# Side-chain replacements in a minibinder against a bacterial heme-binding protein

Target, a bacterial heme-binding protein: MLGNAKYITLEAAQMMAAAGEAEARKNNWNVAIAILDGGANLILFQKMDDTQLGSIDVAIGKARTAVNFKRPTKAIEELIAGGRAGFLALEGVTPLQGGLPVIVDGKAIGAVGVSGVLSAQDEQVAQAAINALG

Starting minibinder: SILELIKEYYFYKSFIKIKKDPELFRQYVKSAINESGRKAENLKKEDSELAKKLTKEFKEVEKELKDNYDKASDEELQKIILKYFRVAALTL

All structures and outcomes here come from computation, and no affinity is measured.

## Design 1: E46->D

Binder loop residue E46 hydrogen-bonds to target Q121. With E46->D in place, predicted binding is about the same as for the running best, the starting sequence. The shorter aspartate loses that bond and only grazes target L118, so the bond seems dispensable. E46 stays.

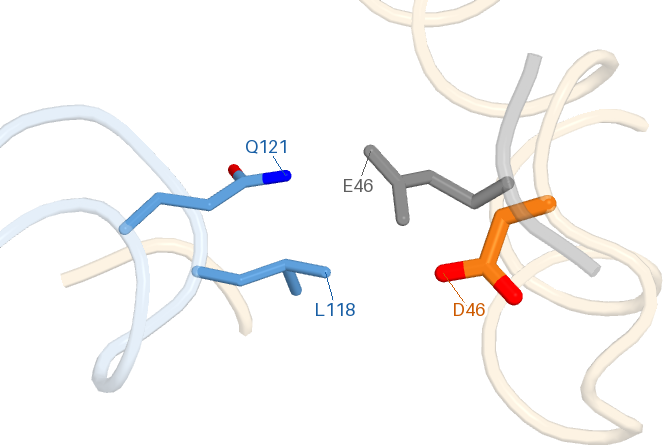
E46->D beside target L118 and Q121, with the old side chain gray, the new one orange and target residues blue. The close-ups each come from a single predicted structure, whose polar contacts are dashed; the text counts only contacts that most of the models share.

## Design 2: R38->F/L43->F

In the binder's second helix, R38 hydrogen-bonds to target N28 and rests against N30, while L43 contacts target L118. The modelled interface after R38->F/L43->F is far less stable. No reliable pose emerges. Phenylalanine cannot supply arginine's hydrogen bonds, but either replacement could be responsible.

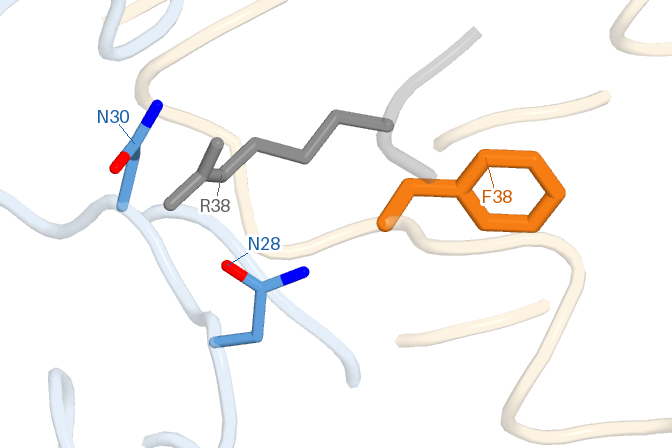
R38->F near target N28 and N30, with the variant superimposed on the earlier pose.

## Design 3: Y10->R/R38->K

Binder Y10, in the first helix, lies against target V58, T94 and L96; binder R38 bonds to target N28. The Y10->R/R38->K variant loses much of its predicted affinity. Its placement is uncertain. A charge may suit the largely nonpolar patch under Y10 poorly, though the two replacements are not separated.

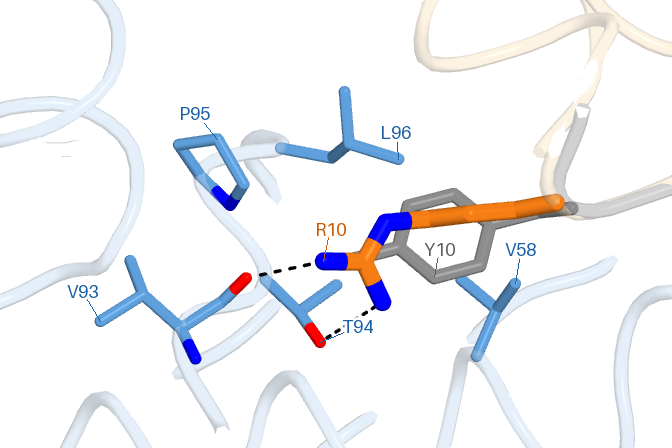
Y10->R with target V58, T94, P95 and L96.

## Design 4: L92->T

The binder's last residue, L92, covers target G54, S55 and V58, and its backbone bonds to target K62 and S115. With L92->T in place, predicted binding is stronger than for the running best.

Threonine keeps the V58 contact and trades those bonds for a backbone pairing with target V117. Elsewhere, binder Y10 touches target D57, binder K13 forms a salt bridge with D57, and binder N34 bonds to target D50. The smaller residue may let the binder settle differently. This design becomes the running best.

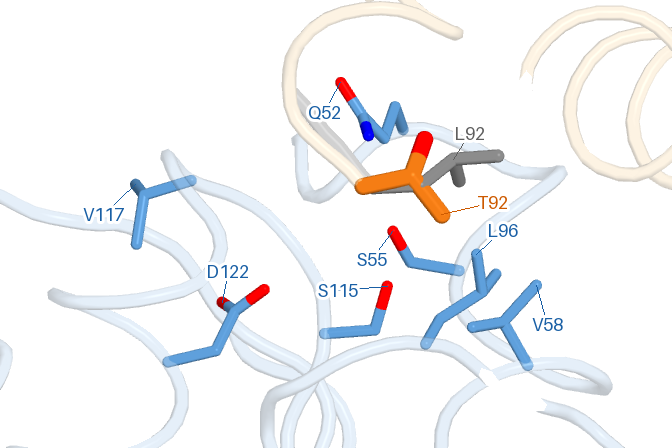
L92->T among target Q52, S55, V58, S115 and V117.

## Design 5: E35->D/T92->F

Binder E35, in the second helix, hydrogen-bonds to target N30, and binder T92 touches target V58 and V117. The modelled interface after E35->D/T92->F is about as stable as before.

D35 leaves N30 and only brushes target D50 and Q52. F92 spreads across target Q52, G54, S55, V58 and L96, while binder L3 and S31 lose contact with target E77 and D50, respectively. Gains and losses may cancel, and neither replacement is kept.

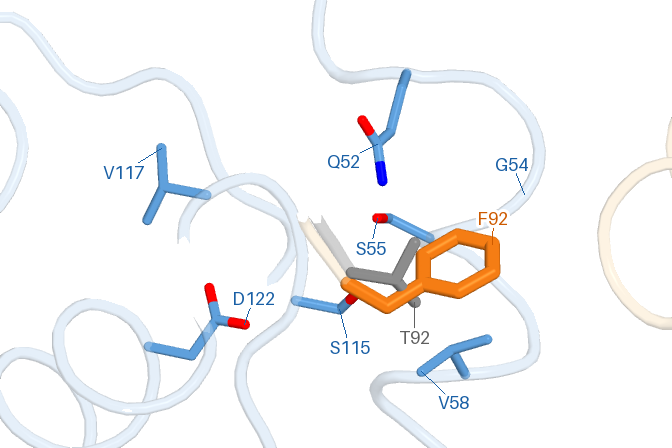
T92->F with target Q52, G54, S55 and V58.

## Design 6: F11->R

In the starting model, F11 of the binder's first helix sits against target Q52 and G54. The F11->R variant suffers a large loss of predicted affinity. The model cannot place it with confidence. Glycine leaves the target backbone exposed, which probably suits a flat ring better than a flexible, charged chain.

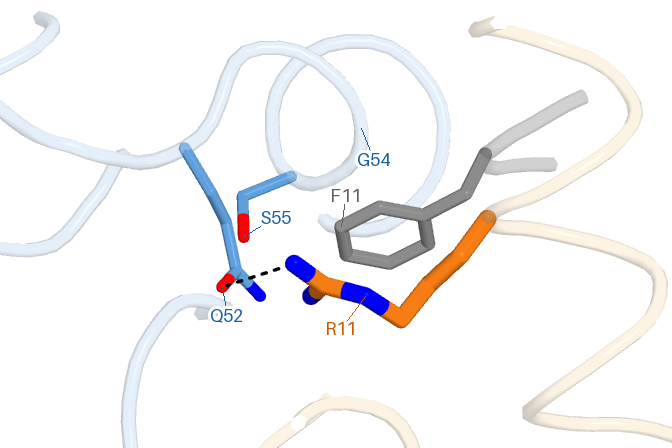
F11->R near target Q52, G54 and S55.

## Design 7: F11->L

The same binder ring, modelled at the start against target Q52 and G54, becomes leucine. With F11->L in place, predicted binding is far weaker than for the running best. Again there is no dependable pose. Hydrophobicity alone seems insufficient: the ring's size or shape may support the interface or the binder's own fold.

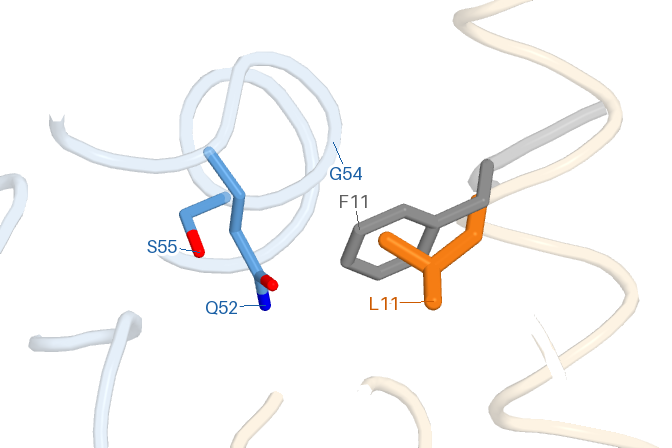
F11->L near target Q52, G54 and S55.

## Design 8: E35->D/L90->F

Binder E35 bonds to target N30, while L90, in the binder's fourth helix, scarcely reaches target L118. The modelled interface after E35->D/L90->F is roughly as stable as before. D35 gives up its bond, binder N34 leans on target D50, and F90 remains marginal to L118. The added bulk apparently finds little to grip, and the running best stands.

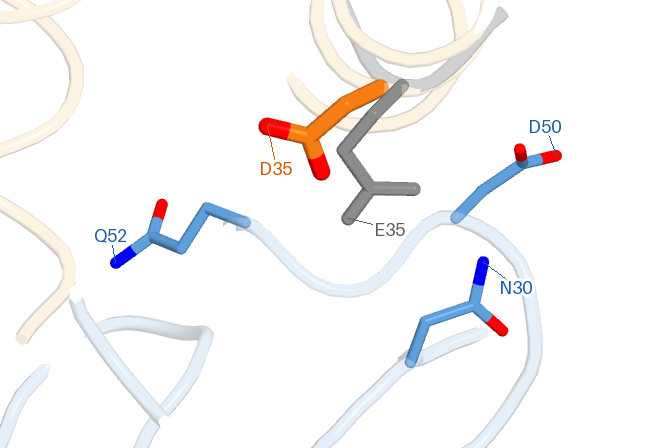
E35->D with target N30, D50 and Q52.

## Design 9: Y10->T/R38->T

Binder Y10 now contacts target D57, V58 and T94, hydrogen-bonding to T94; binder R38 engages target N28 and N30. The Y10->T/R38->T variant loses affinity heavily in the prediction. No convincing complex forms. Threonine may be too short at either site, or at both.

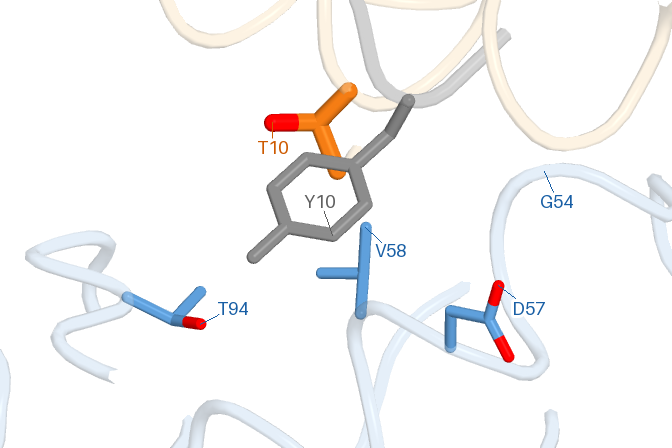
Y10->T with target G54, D57, V58 and T94.

## Design 10: L43->R

Binder L43 makes a nonpolar contact with target L118. With L43->R in place, predicted binding is much weaker than for the running best. Arginine still touches L118 and adds a hydrogen bond to target Q121, so the contacts do not explain the drop. Placing a charge beside that leucine may be costly.

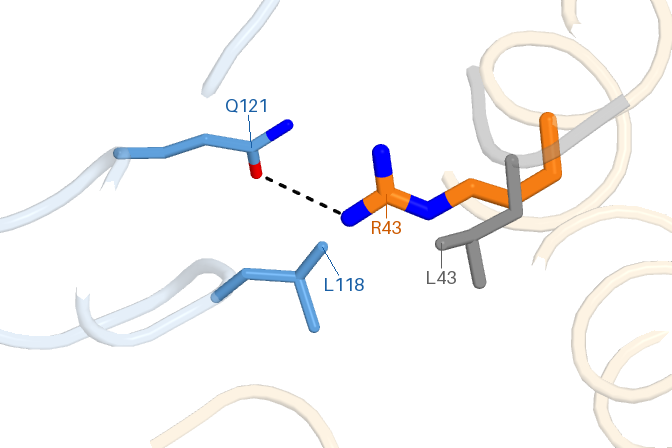
L43->R beside target L118 and Q121.

## Design 11: Y10->F/E35->D

Binder Y10 lies on target D57, V58 and T94, with a hydrogen bond to T94, and binder E35 bonds to target N30. The interface after Y10->F/E35->D is predicted to be more stable.

F10 keeps V58 and T94 without the hydrogen bond, and D35 lets go of N30. Binder S14 gains a bond to the target G54 backbone, while binder N34 and A88 settle against target D50 and Q52, respectively. Earlier pairs containing E35->D are neutral, which hints at a benefit from F10 without isolating it. Both replacements enter the running best.

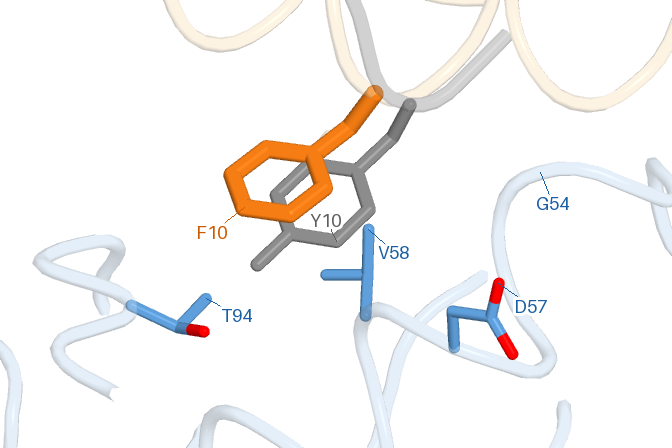
Y10->F with target G54, D57, V58 and T94.

## Design 12: A88->Y/L90->I

In the binder's fourth helix, A88 touches target Q52 and bonds to it through the backbone; L90 skims target L118. The A88->Y/L90->I variant keeps about the same predicted affinity.

Y88 preserves both interactions, perhaps because a backbone bond needs no particular side chain, and I90 stays peripheral. Binder I6 gains target L96, while binder L43 loses target L118. The pair is not carried forward.

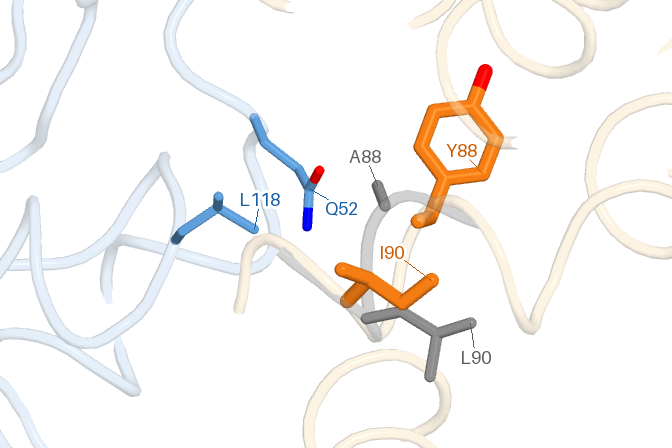
A88->Y/L90->I with target Q52 and L118.

## Design 13: I6->W/L43->M

Binder I6, in the first helix, rests on target L88, and binder L43 on target L118. With I6->W/L43->M in place, predicted binding is far weaker than for the running best.

M43 retains L118, but W6 shifts to target T94 and P95. Binder L3 loses target E77, and the bond from binder S14 to target G54 disappears. The large indole may displace the helix, although methionine could contribute to the loss.

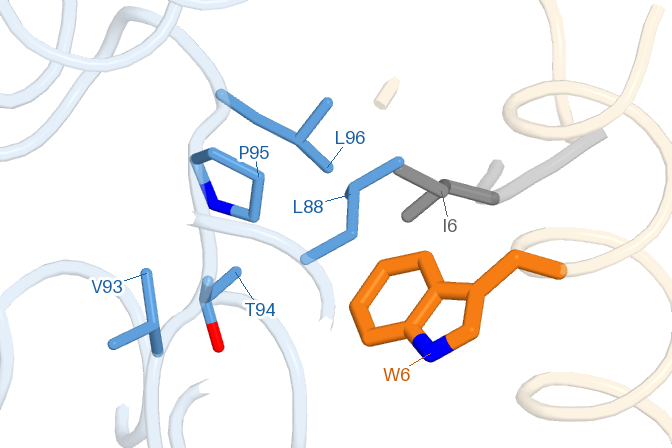
I6->W with target L88, T94, P95 and L96.

## Design 14: L3->W/R38->K

Binder L3, near the start of the first helix, contacts target E77 and I80; binder R38 engages target N28 and N30. The modelled interface after L3->W/R38->K is less stable.

W3 extends to target A81, P95 and L96, and K38 bonds to both asparagines. However, binder S14, S31 and A88 lose their respective contacts with target G54, D50 and Q52, so local gains may disturb the overall fit. Because K38 allows a pose here, Y10->R looks the likelier problem in design 3.

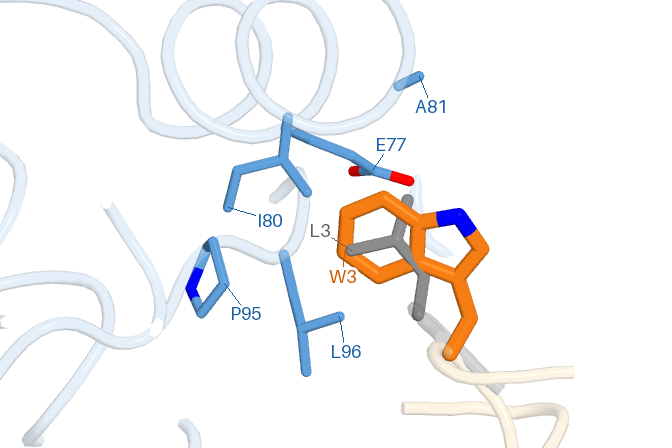
L3->W with target E77, I80, A81, P95 and L96.

## Design 15: L90->E/T92->F

Binder L90 grazes target L118, and binder T92 now sits only loosely near target Q52, V58 and their neighbours. The L90->E/T92->F variant gains predicted affinity.

E90 remains at the margin, while F92 lies against target Q52, G54 and V58 and bonds through its backbone to target K62. Binder I2 gains target I80, and binder T91 pairs with the target G116 backbone. The ring plausibly fills a loosely occupied site, but T92->F brings no net gain in design 5, so E90 or the changed background may matter. Both replacements join the running best.

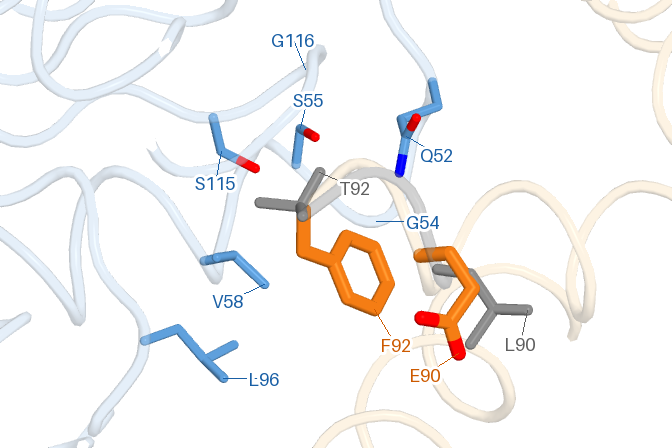
L90->E/T92->F with target Q52, G54, V58 and G116.

## Design 16: Y28->M/E41->R

In the binder's second helix, Y28 rests on target L53, and E41 has no consistent target partner. With Y28->M/E41->R in place, predicted binding is much weaker than for the running best.

M28 hardly reaches L53, and R41 finds no steady partner. Binder T91 gains a backbone bond to target Q52, but binder I2, S14 and S31 lose contacts with target I80, G54 and D50, respectively. Removing the ring may loosen the fit, though the charge reversal could also matter.

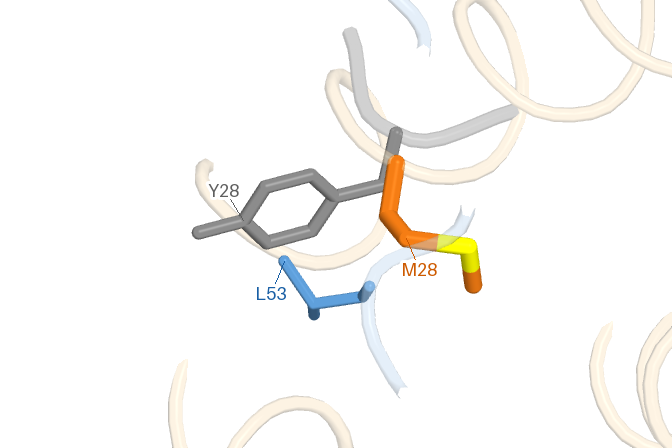
Y28->M beside target L53.

## The final design

The best overall is design 15, carrying Y10->F/E35->D/L90->E/L92->F. It has a confidently modelled interface and is predicted to bind far better than the starting minibinder.

Final sequence: SILELIKEYFFYKSFIKIKKDPELFRQYVKSAINDSGRKAENLKKEDSELAKKLTKEFKEVEKELKDNYDKASDEELQKIILKYFRVAAETF

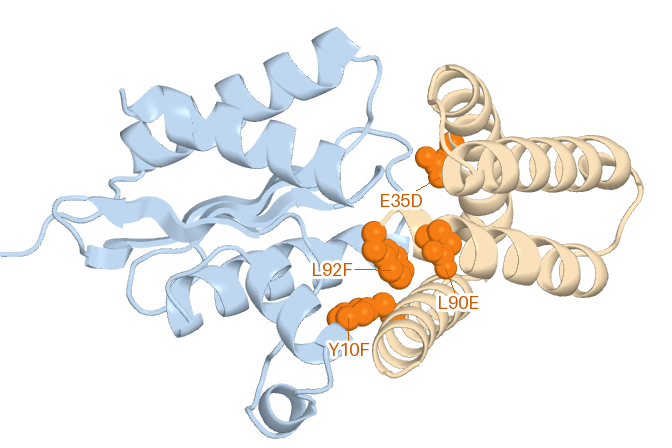
The final complex, with the target pale blue, the binder pale orange and side chains that differ from the start as orange spheres.

## What this target wants from a binder

The predictions favor aromatic rings over the target surface from Q52 to V58: binder F10 on V58 and T94, Y28 on L53, and, in the final background, F92 on Q52, G54 and V58. Binder F11 is worth keeping too, although it is not among the final model's main contacts. Aliphatic side chains suit binder positions 2, 3 and 6, facing target I80 and L88, and position 43, facing target L118.

Polar contacts complete the modelled interface. Binder K13 pairs with target D57, S14 with the G54 backbone, S31 and N34 with D50, R38 and N42 with N28, and K39 and T91 with Q52 and the G116 backbone. Binder positions 35, 46, 88 and 90 appear more tolerant.

The clearest replacements to avoid are arginine or leucine at binder position 11 and arginine at 43. Paired replacements also caution against losing the rings at 10 or 28, shortening R38, or putting tryptophan at 3 or 6. An added local contact does not by itself improve predicted binding.